# Substitutions in a minibinder against an Hpt domain-containing protein

A leucine set among charged side chains marks one end of a helical site on the target, an Hpt domain-containing protein from Alphaproteobacteria. A 64-residue minibinder meets this site with two helices. All structures and binding effects described here are computed, and none is measured.

Target sequence: MEVRANMQVSLDSAKYKLVEEHLARLKDEFRKNLDERILKIETCWIAAKDPELAENALAVVIHEVHRLAGTAASFGFHAIGEEAAQLDARLQSALQQSFSWSMFEEFDSKIEYLLDLLEAELP

Starting binder: MEDRREEIYRIVKRLGVEDSDEQTKKILAVGISKILGVPPEDESEFKELVAEVIDEVVEEKKSQ

In silico complex, binder last:
């Protein structure tokens, strides 16, 4: 009885530690690609302000924000996930309504805030 | 400008650029010039440099 109870506590502790180590590894993978994502969002958002380039550049930004919205909270980056999800919903809604340059200015501060959150998680 | 070429090269490599089409070159020229703080009088020369570096990077990938 005592030996079985001690083994059960030890196995539960080992499972908890293994889950924590796995989550930490996933977070490291998220951070590994983070610099590339920040750069991609930043360069394309800047270019999206040019009317000739806006359609293609904005598509990249929207795709990356959508990916962040779908993944960041799962890896424990809750502030990033929350901001990305709100921004994703707003961008998706704006695309269904004839997107205008005045709405573009509304998003500018939100994109910059998201980039600040991402940059804070760089190693 | 030589220093700028190396900076552009590092950025283009880090972005994982695989396509050297004109739209990609224009997007990256605008975005990278702002990130690097390129003054307006140098923008034309800078755009040509970005296009040249993109072509080089894409060609390197095809050779590997």
């Amino acid at each position: 009885m005592e030996v079985r109870a001690n083994m059960q506590v030890s196995l539960d502790s080992a499972k908890y530690k293994l889950v924590e180590e796995h989550l930490a590894r996933l977070k490291d993978e998220f951070r590994k690609n983070l610099d590339e994502r920040i750069l991609k969002i930043e360069t394309c958002w800047i270019a999206a302000k040019d009317p000739e380039l806006a359609e293609n550049a904005l598509a990249v930004v929207i795709h990356e924000v959508h990916r962040l919205a779908g993944t960041a909270a799962s890896f424990g980056f809750h502030a990033i996930g929350e901001e990305a999800a709100q921004l994703d919903a707003r961008l998706q809604s704006a695309l269904q309504q004839s997107f205008s340059w005045s709405m573009f200015e509304e998003f500018d501060s939100k994109i910059e805030y998201l980039l600040d959150l991402l940059e804070a998680e760089l190693p | 400008m030589e220093d700028r070429r190396e900076e552009i090269y590092r950025i283009v490599k880090r972005l994982g650029v695989e396509d050297s089409d004109e739209q990609t070159k224009k997007i990256l020229a605008v975005g990278i010039s702002k990130i690097l703080g390129v003054p307006p009088e140098d923008e034309s020369e800078f755009k040509e440099l970005v296009a040249e570096v993109i072509d080089e990077v894409v060609e390197e990938k095809k050779s590997q």

On the binder's first helix, I11, R14 and L15 gather around that leucine, target L39. On its second helix, Q23, K26, I27 and V30 cover the region around target L53, while K34 and I35 lie over target E42, T43 and I46.

## Step 1: L15M

L15M, on the first helix, is predicted to bind better than the start and is kept. Leucine rests against target L39 and K40; methionine retains both and also reaches T43. Its longer, flexible chain probably follows this surface more closely.

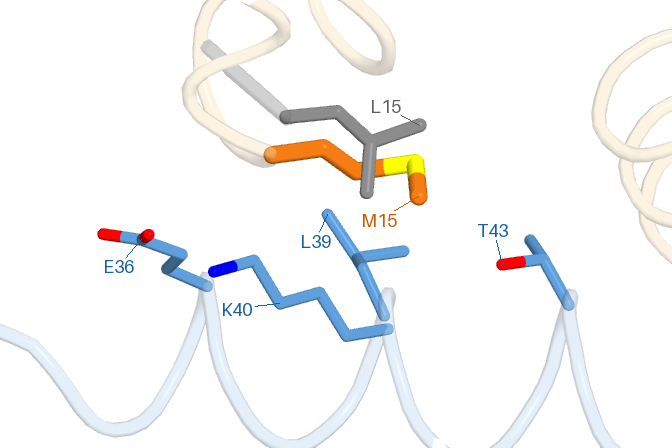
L15M beside target E36, L39, K40 and T43, with the old side chain gray, the new one orange and target residues blue. These views use one predicted model apiece and draw its polar contacts as dashes; the description keeps to bonds found in a majority of the models.

## Step 2: Q23H/K34F

Q23H/K34F scores far below the best design so far and is dropped. On the second helix, binder Q23 touches target N56, and binder K34 lies against target I46. The variant cannot be placed reliably on the target. Rigid rings may fit poorly where flexible chains sat, but either substitution could be responsible.

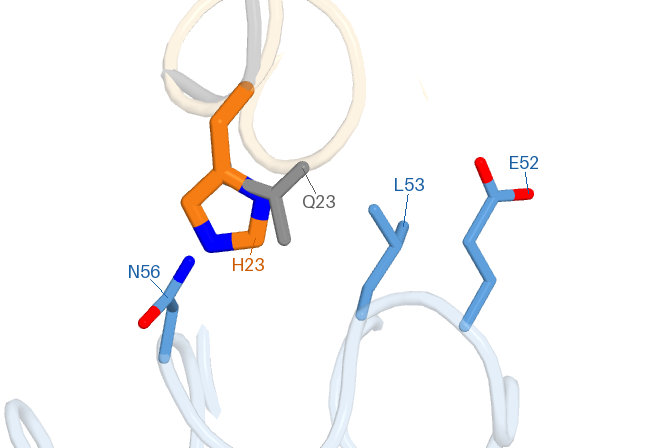
Q23H laid onto the earlier design's pose, near target E52, L53 and N56.

## Step 3: K26M

K26M gives a poorer predicted binder, so lysine stays. Its charged tip forms a salt bridge with target E52, and its chain rests on L53. Methionine cannot form that bridge, though with the variant's position uncertain, the cause remains open.

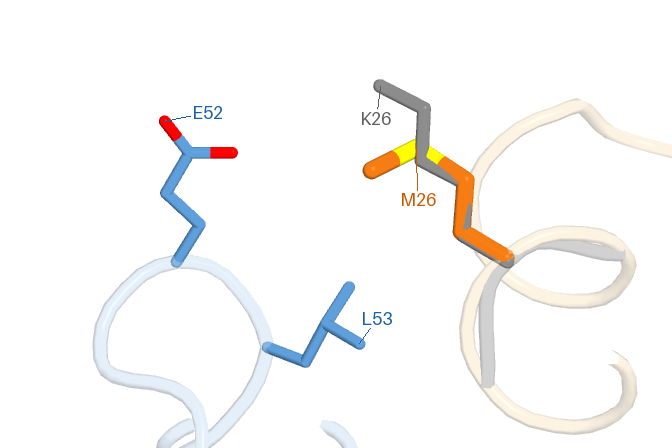
K26M with target E52 and L53.

## Step 4: R14H/K26R

The pair R14H/K26R is computed to be unfavorable and is set aside. Binder R14 forms a salt bridge with target D35 and touches L39, while binder K26 pairs with target E52. Histidine is shorter than arginine and mostly neutral, so it may lose the first bridge. No dependable new contacts are available, and the two effects cannot be separated.

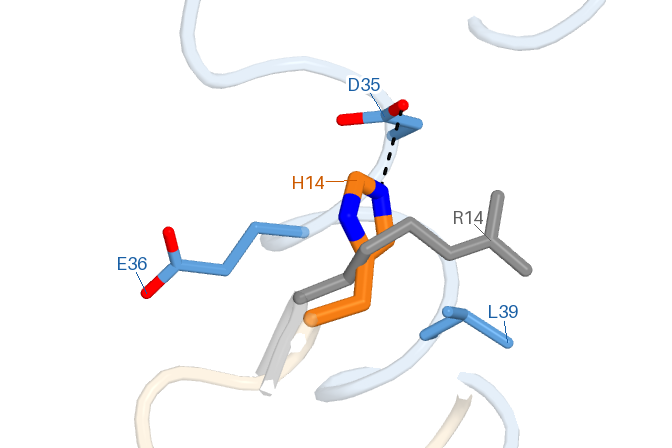
R14H with target D35, E36 and L39.

## Step 5: M15K

With M15K, the design is expected to be a far weaker binder, and methionine is retained. Binder M15 lies across target L39, K40 and T43, whereas the variant has no well-defined placement. Lysine would plausibly bring a charge into a partly buried spot, close to the like charge of target K40.

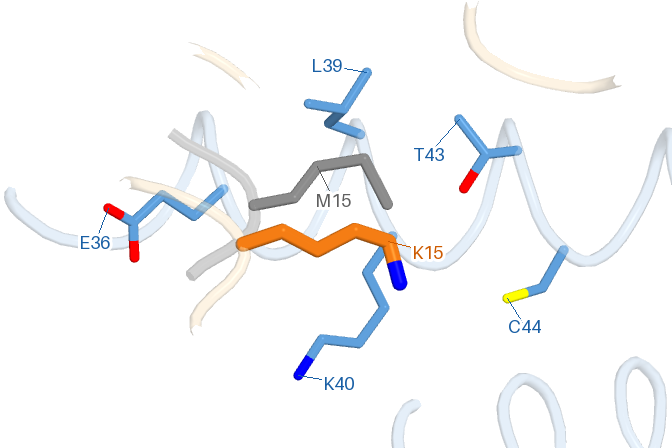
M15K among target E36, L39, K40, T43 and C44.

## Step 6: R14I/L28V

R14I/L28V scores above the best design so far, and both substitutions are carried forward. Isoleucine gives up the salt bridge to target D35 but still touches D35 and L39, and adds E36. Binder position 28, on the second helix, only grazes target T43 before and after. Meanwhile, binder M15 loses contact with target K40.

Even acidic residues offer carbon atoms for a nonpolar neighbor to lean on, which may compensate for the lost bridge. Neither substitution is tested alone, however, so the credit belongs to the pair.

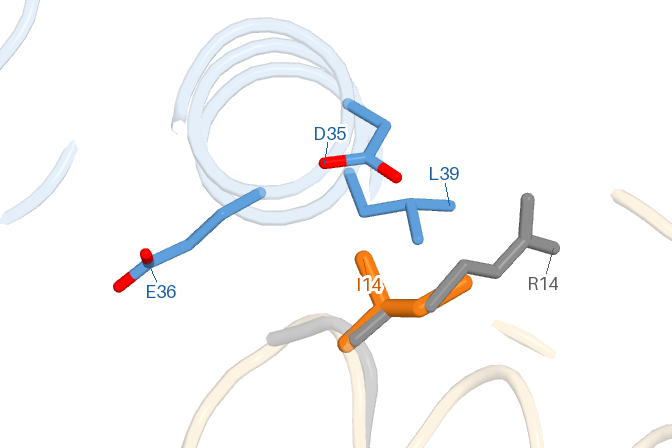
R14I with target D35, E36 and L39.

## Step 7: I11Y/I27F

I11Y/I27F is predicted to bind far worse and is discarded. Binder I11 touches target L39, and binder I27 nestles among target A47, L53, N56 and A57. The variant's pose is unresolved. Phenylalanine may be too bulky for that hollow, although the tyrosine could also contribute.

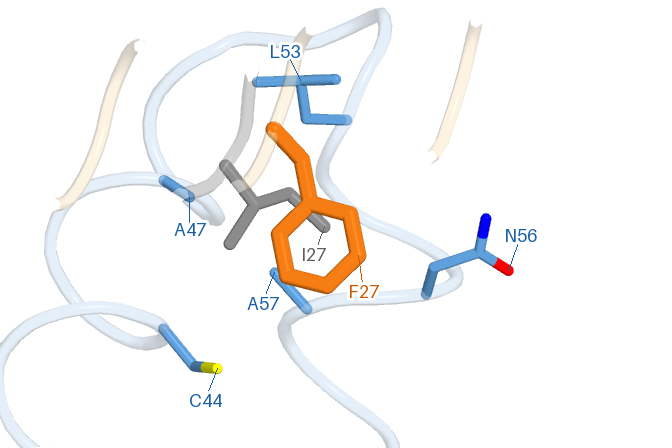
I27F among target C44, A47, L53, N56 and A57.

## Step 8: I11K

I11K makes a far better predicted binder, which becomes the best design so far. Old and new side chains both lie against target L39, so the contacts do not explain the gain. One possibility is that lysine's carbon chain preserves the packing while its charge suits the solvent and this generally acidic site.

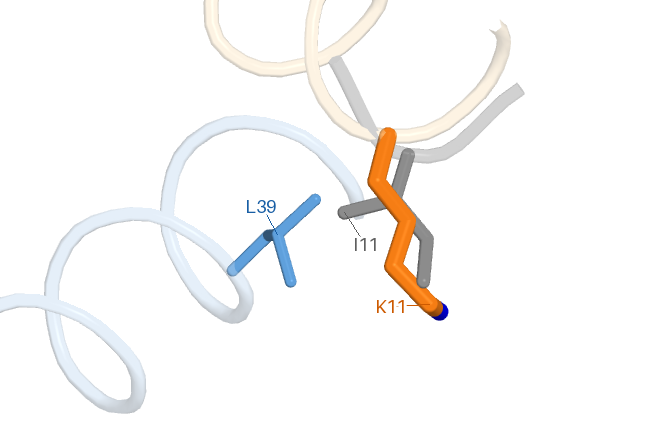
I11K beside target L39.

## Step 9: Q23T/K26R

Q23T/K26R scores about level with the best design so far and is not adopted. In that design, binder Q23 hydrogen-bonds to target N56 and the backbone of E52; threonine simply rests against N56. Arginine reproduces lysine's bridge to target E52 and its contact with L53. The hydrogen bonds appear dispensable, unless the substitutions offset each other.

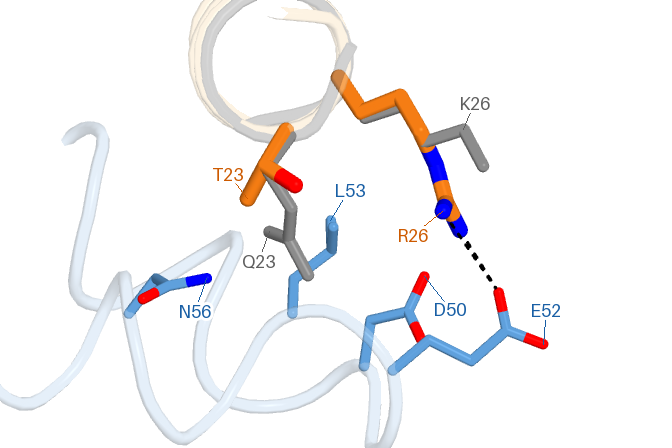
Q23T and K26R with target D50, E52, L53 and N56.

## Step 10: G31N

G31N is computed to be highly unfavorable, so glycine remains. Binder G31, on the second helix, just brushes target T43 and I46, and the variant yields no trustworthy arrangement. Having no side chain, glycine lets helices approach closely, and asparagine may push them apart.

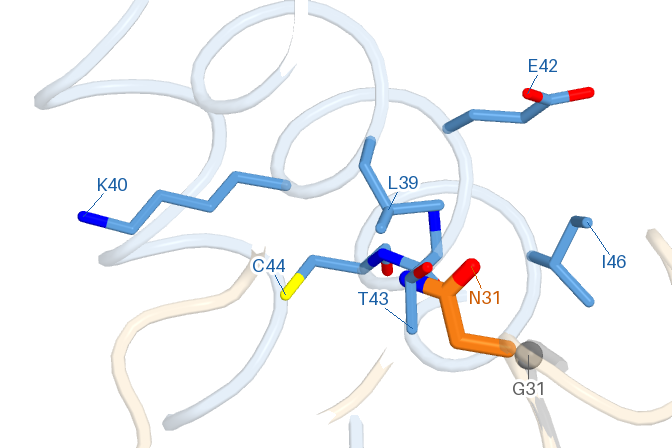
G31N laid onto the earlier design's pose, with target L39, K40, E42, T43, C44 and I46.

## Step 11: I14L

Predicted binding is essentially unchanged by I14L, and isoleucine stays. Both side chains contact target D35, E36 and L39. They share size and nonpolar character, and the difference in branching seems unimportant here.

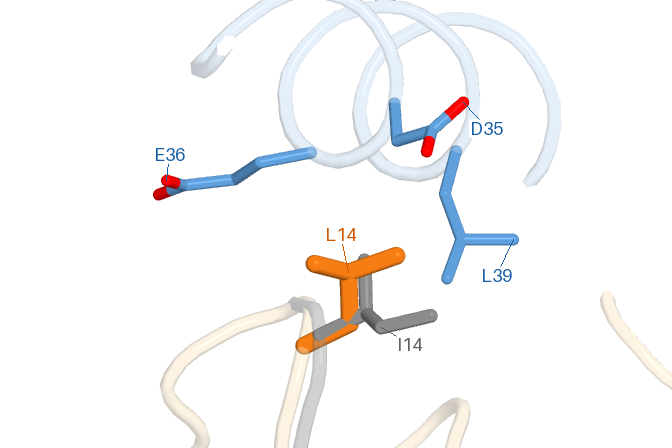
I14L with target D35, E36 and L39.

## Step 12: I27V

I27V is expected to give a much weaker binder and is rejected. Valine keeps target A47, L53 and A57, but trades N56 for C44. Elsewhere, binder M15 and I35 regain target K40 and T43, respectively, while binder I14 loses target D35.

These exchanges do not readily explain so large a loss. Valine is one carbon smaller, so it may underfill the hollow and shift how the whole binder sits.

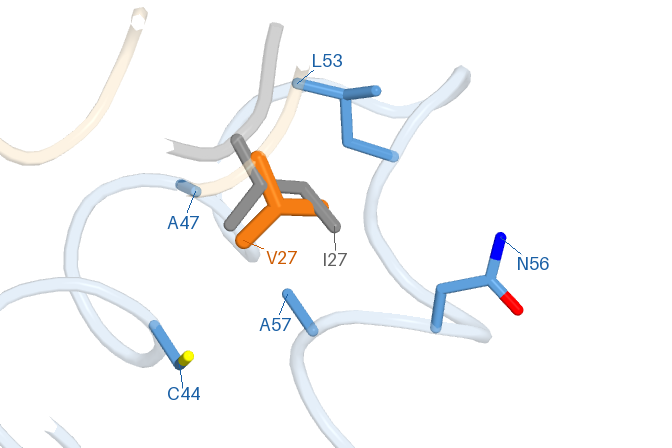
I27V among target C44, A47, L53, N56 and A57.

## Step 13: I14F/I35H

The I14F/I35H variant is a far poorer predicted binder, and both isoleucines are retained. Binder I14 covers target D35, E36 and L39, while binder I35, on the second helix, now meets target E42 and I46. Where the variant would sit is unclear. Extra bulk at 14, added polarity at 35, or both could be the cause.

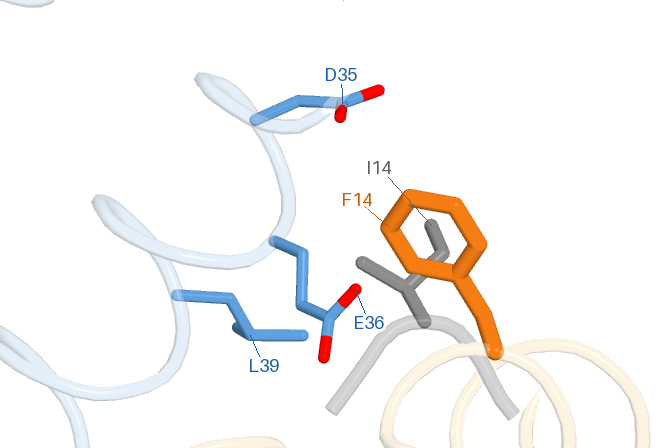
I14F with target D35, E36 and L39.

## Step 14: G31S

G31S scores far below the best design so far and is not kept. Glycine's light contact with target T43 and I46 gives way to an uncertain pose. Since even serine fares badly, as asparagine does, there may be no room for a side chain, though both are also polar.

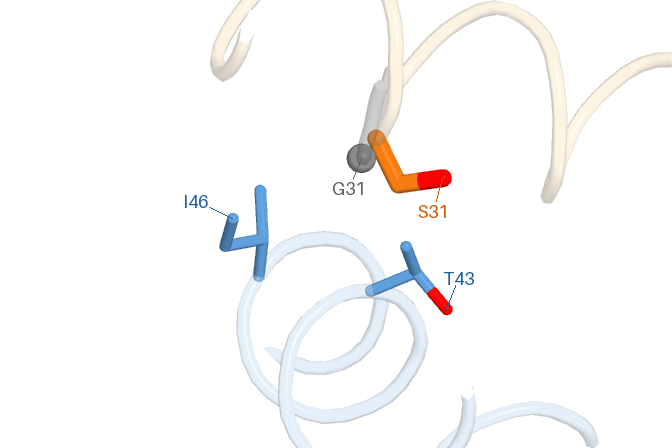
G31S with target T43 and I46.

## Step 15: M15S/G31M

Together, M15S/G31M are predicted to bind much worse, and neither is adopted. Binder M15 lies on target L39 and T43, and binder G31 faces target T43 and I46; the new contacts cannot be assigned reliably. Serine probably removes useful packing, while methionine at 31 may crowd the target helix. This fits the earlier results at both positions without isolating either.

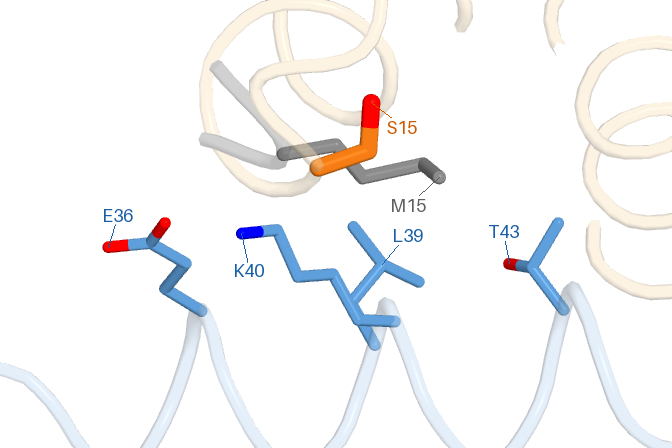
M15S laid onto the earlier design's pose, near target E36, L39, K40 and T43.

## Step 16: K26S

K26S is computed to be roughly neutral, and lysine stays. Serine still touches target L53, but the bridge to E52 disappears, as does binder Q23's hydrogen bond to target N56. The bridge therefore seems optional, and its loss alone cannot explain K26M. Methionine's nonpolar bulk may instead be a poor match for this position.

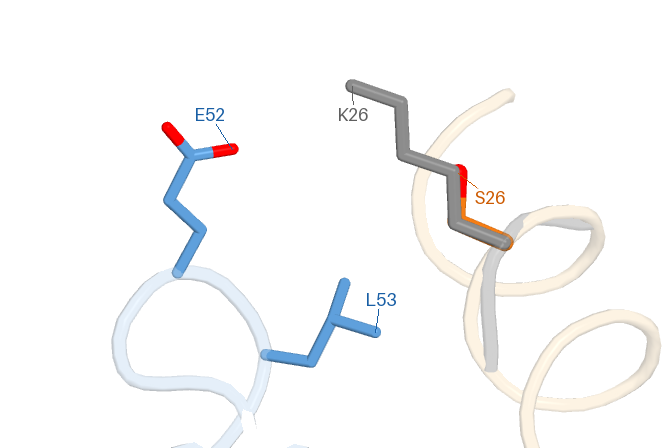
K26S with target E52 and L53.

## The resulting design: I11K/R14I/L15M/L28V

The best design overall comes from step 8. It is predicted to bind far better than the start, and its interface is modelled with confidence.

Final binder: MEDRREEIYRKVKIMGVEDSDEQTKKIVAVGISKILGVPPEDESEFKELVAEVIDEVVEEKKSQ

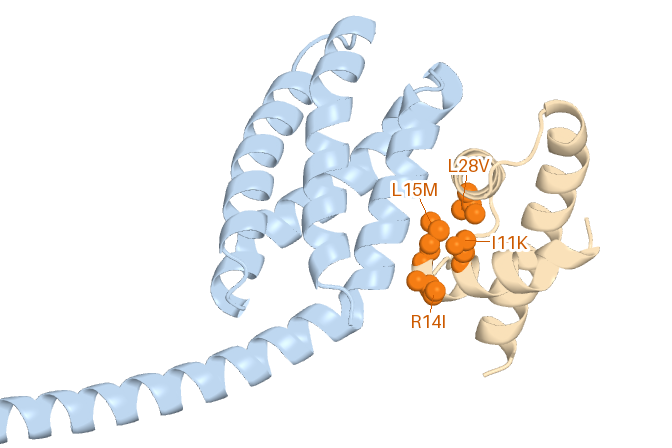
The whole final complex, with the target pale blue, the binder pale orange and the I11K/R14I/L15M/L28V side chains as orange spheres.

## What this target wants from a binder

Around target L39, the predictions favor lysine at binder position 11, a medium-sized aliphatic residue such as isoleucine or leucine at 14, and methionine at 15, reaching target T43. Placement of charge matters: lysine is strongly favored at 11 and strongly disfavored at 15.

On the second helix, they favor isoleucine at 27, among target A47, L53, N56 and A57, and glycine at 31, opposite target T43 and I46. Binder positions 23 and 26 appear to accept other polar residues. Binder V30, K34 and I35 complete the interface, though none is varied alone.

The predictions argue against shortening 27 to valine, replacing glycine at 31, or putting methionine at 26. Every variant that introduces an aromatic ring also scores lower, but each carries paired substitutions, so that caution cannot be pinned to any one position.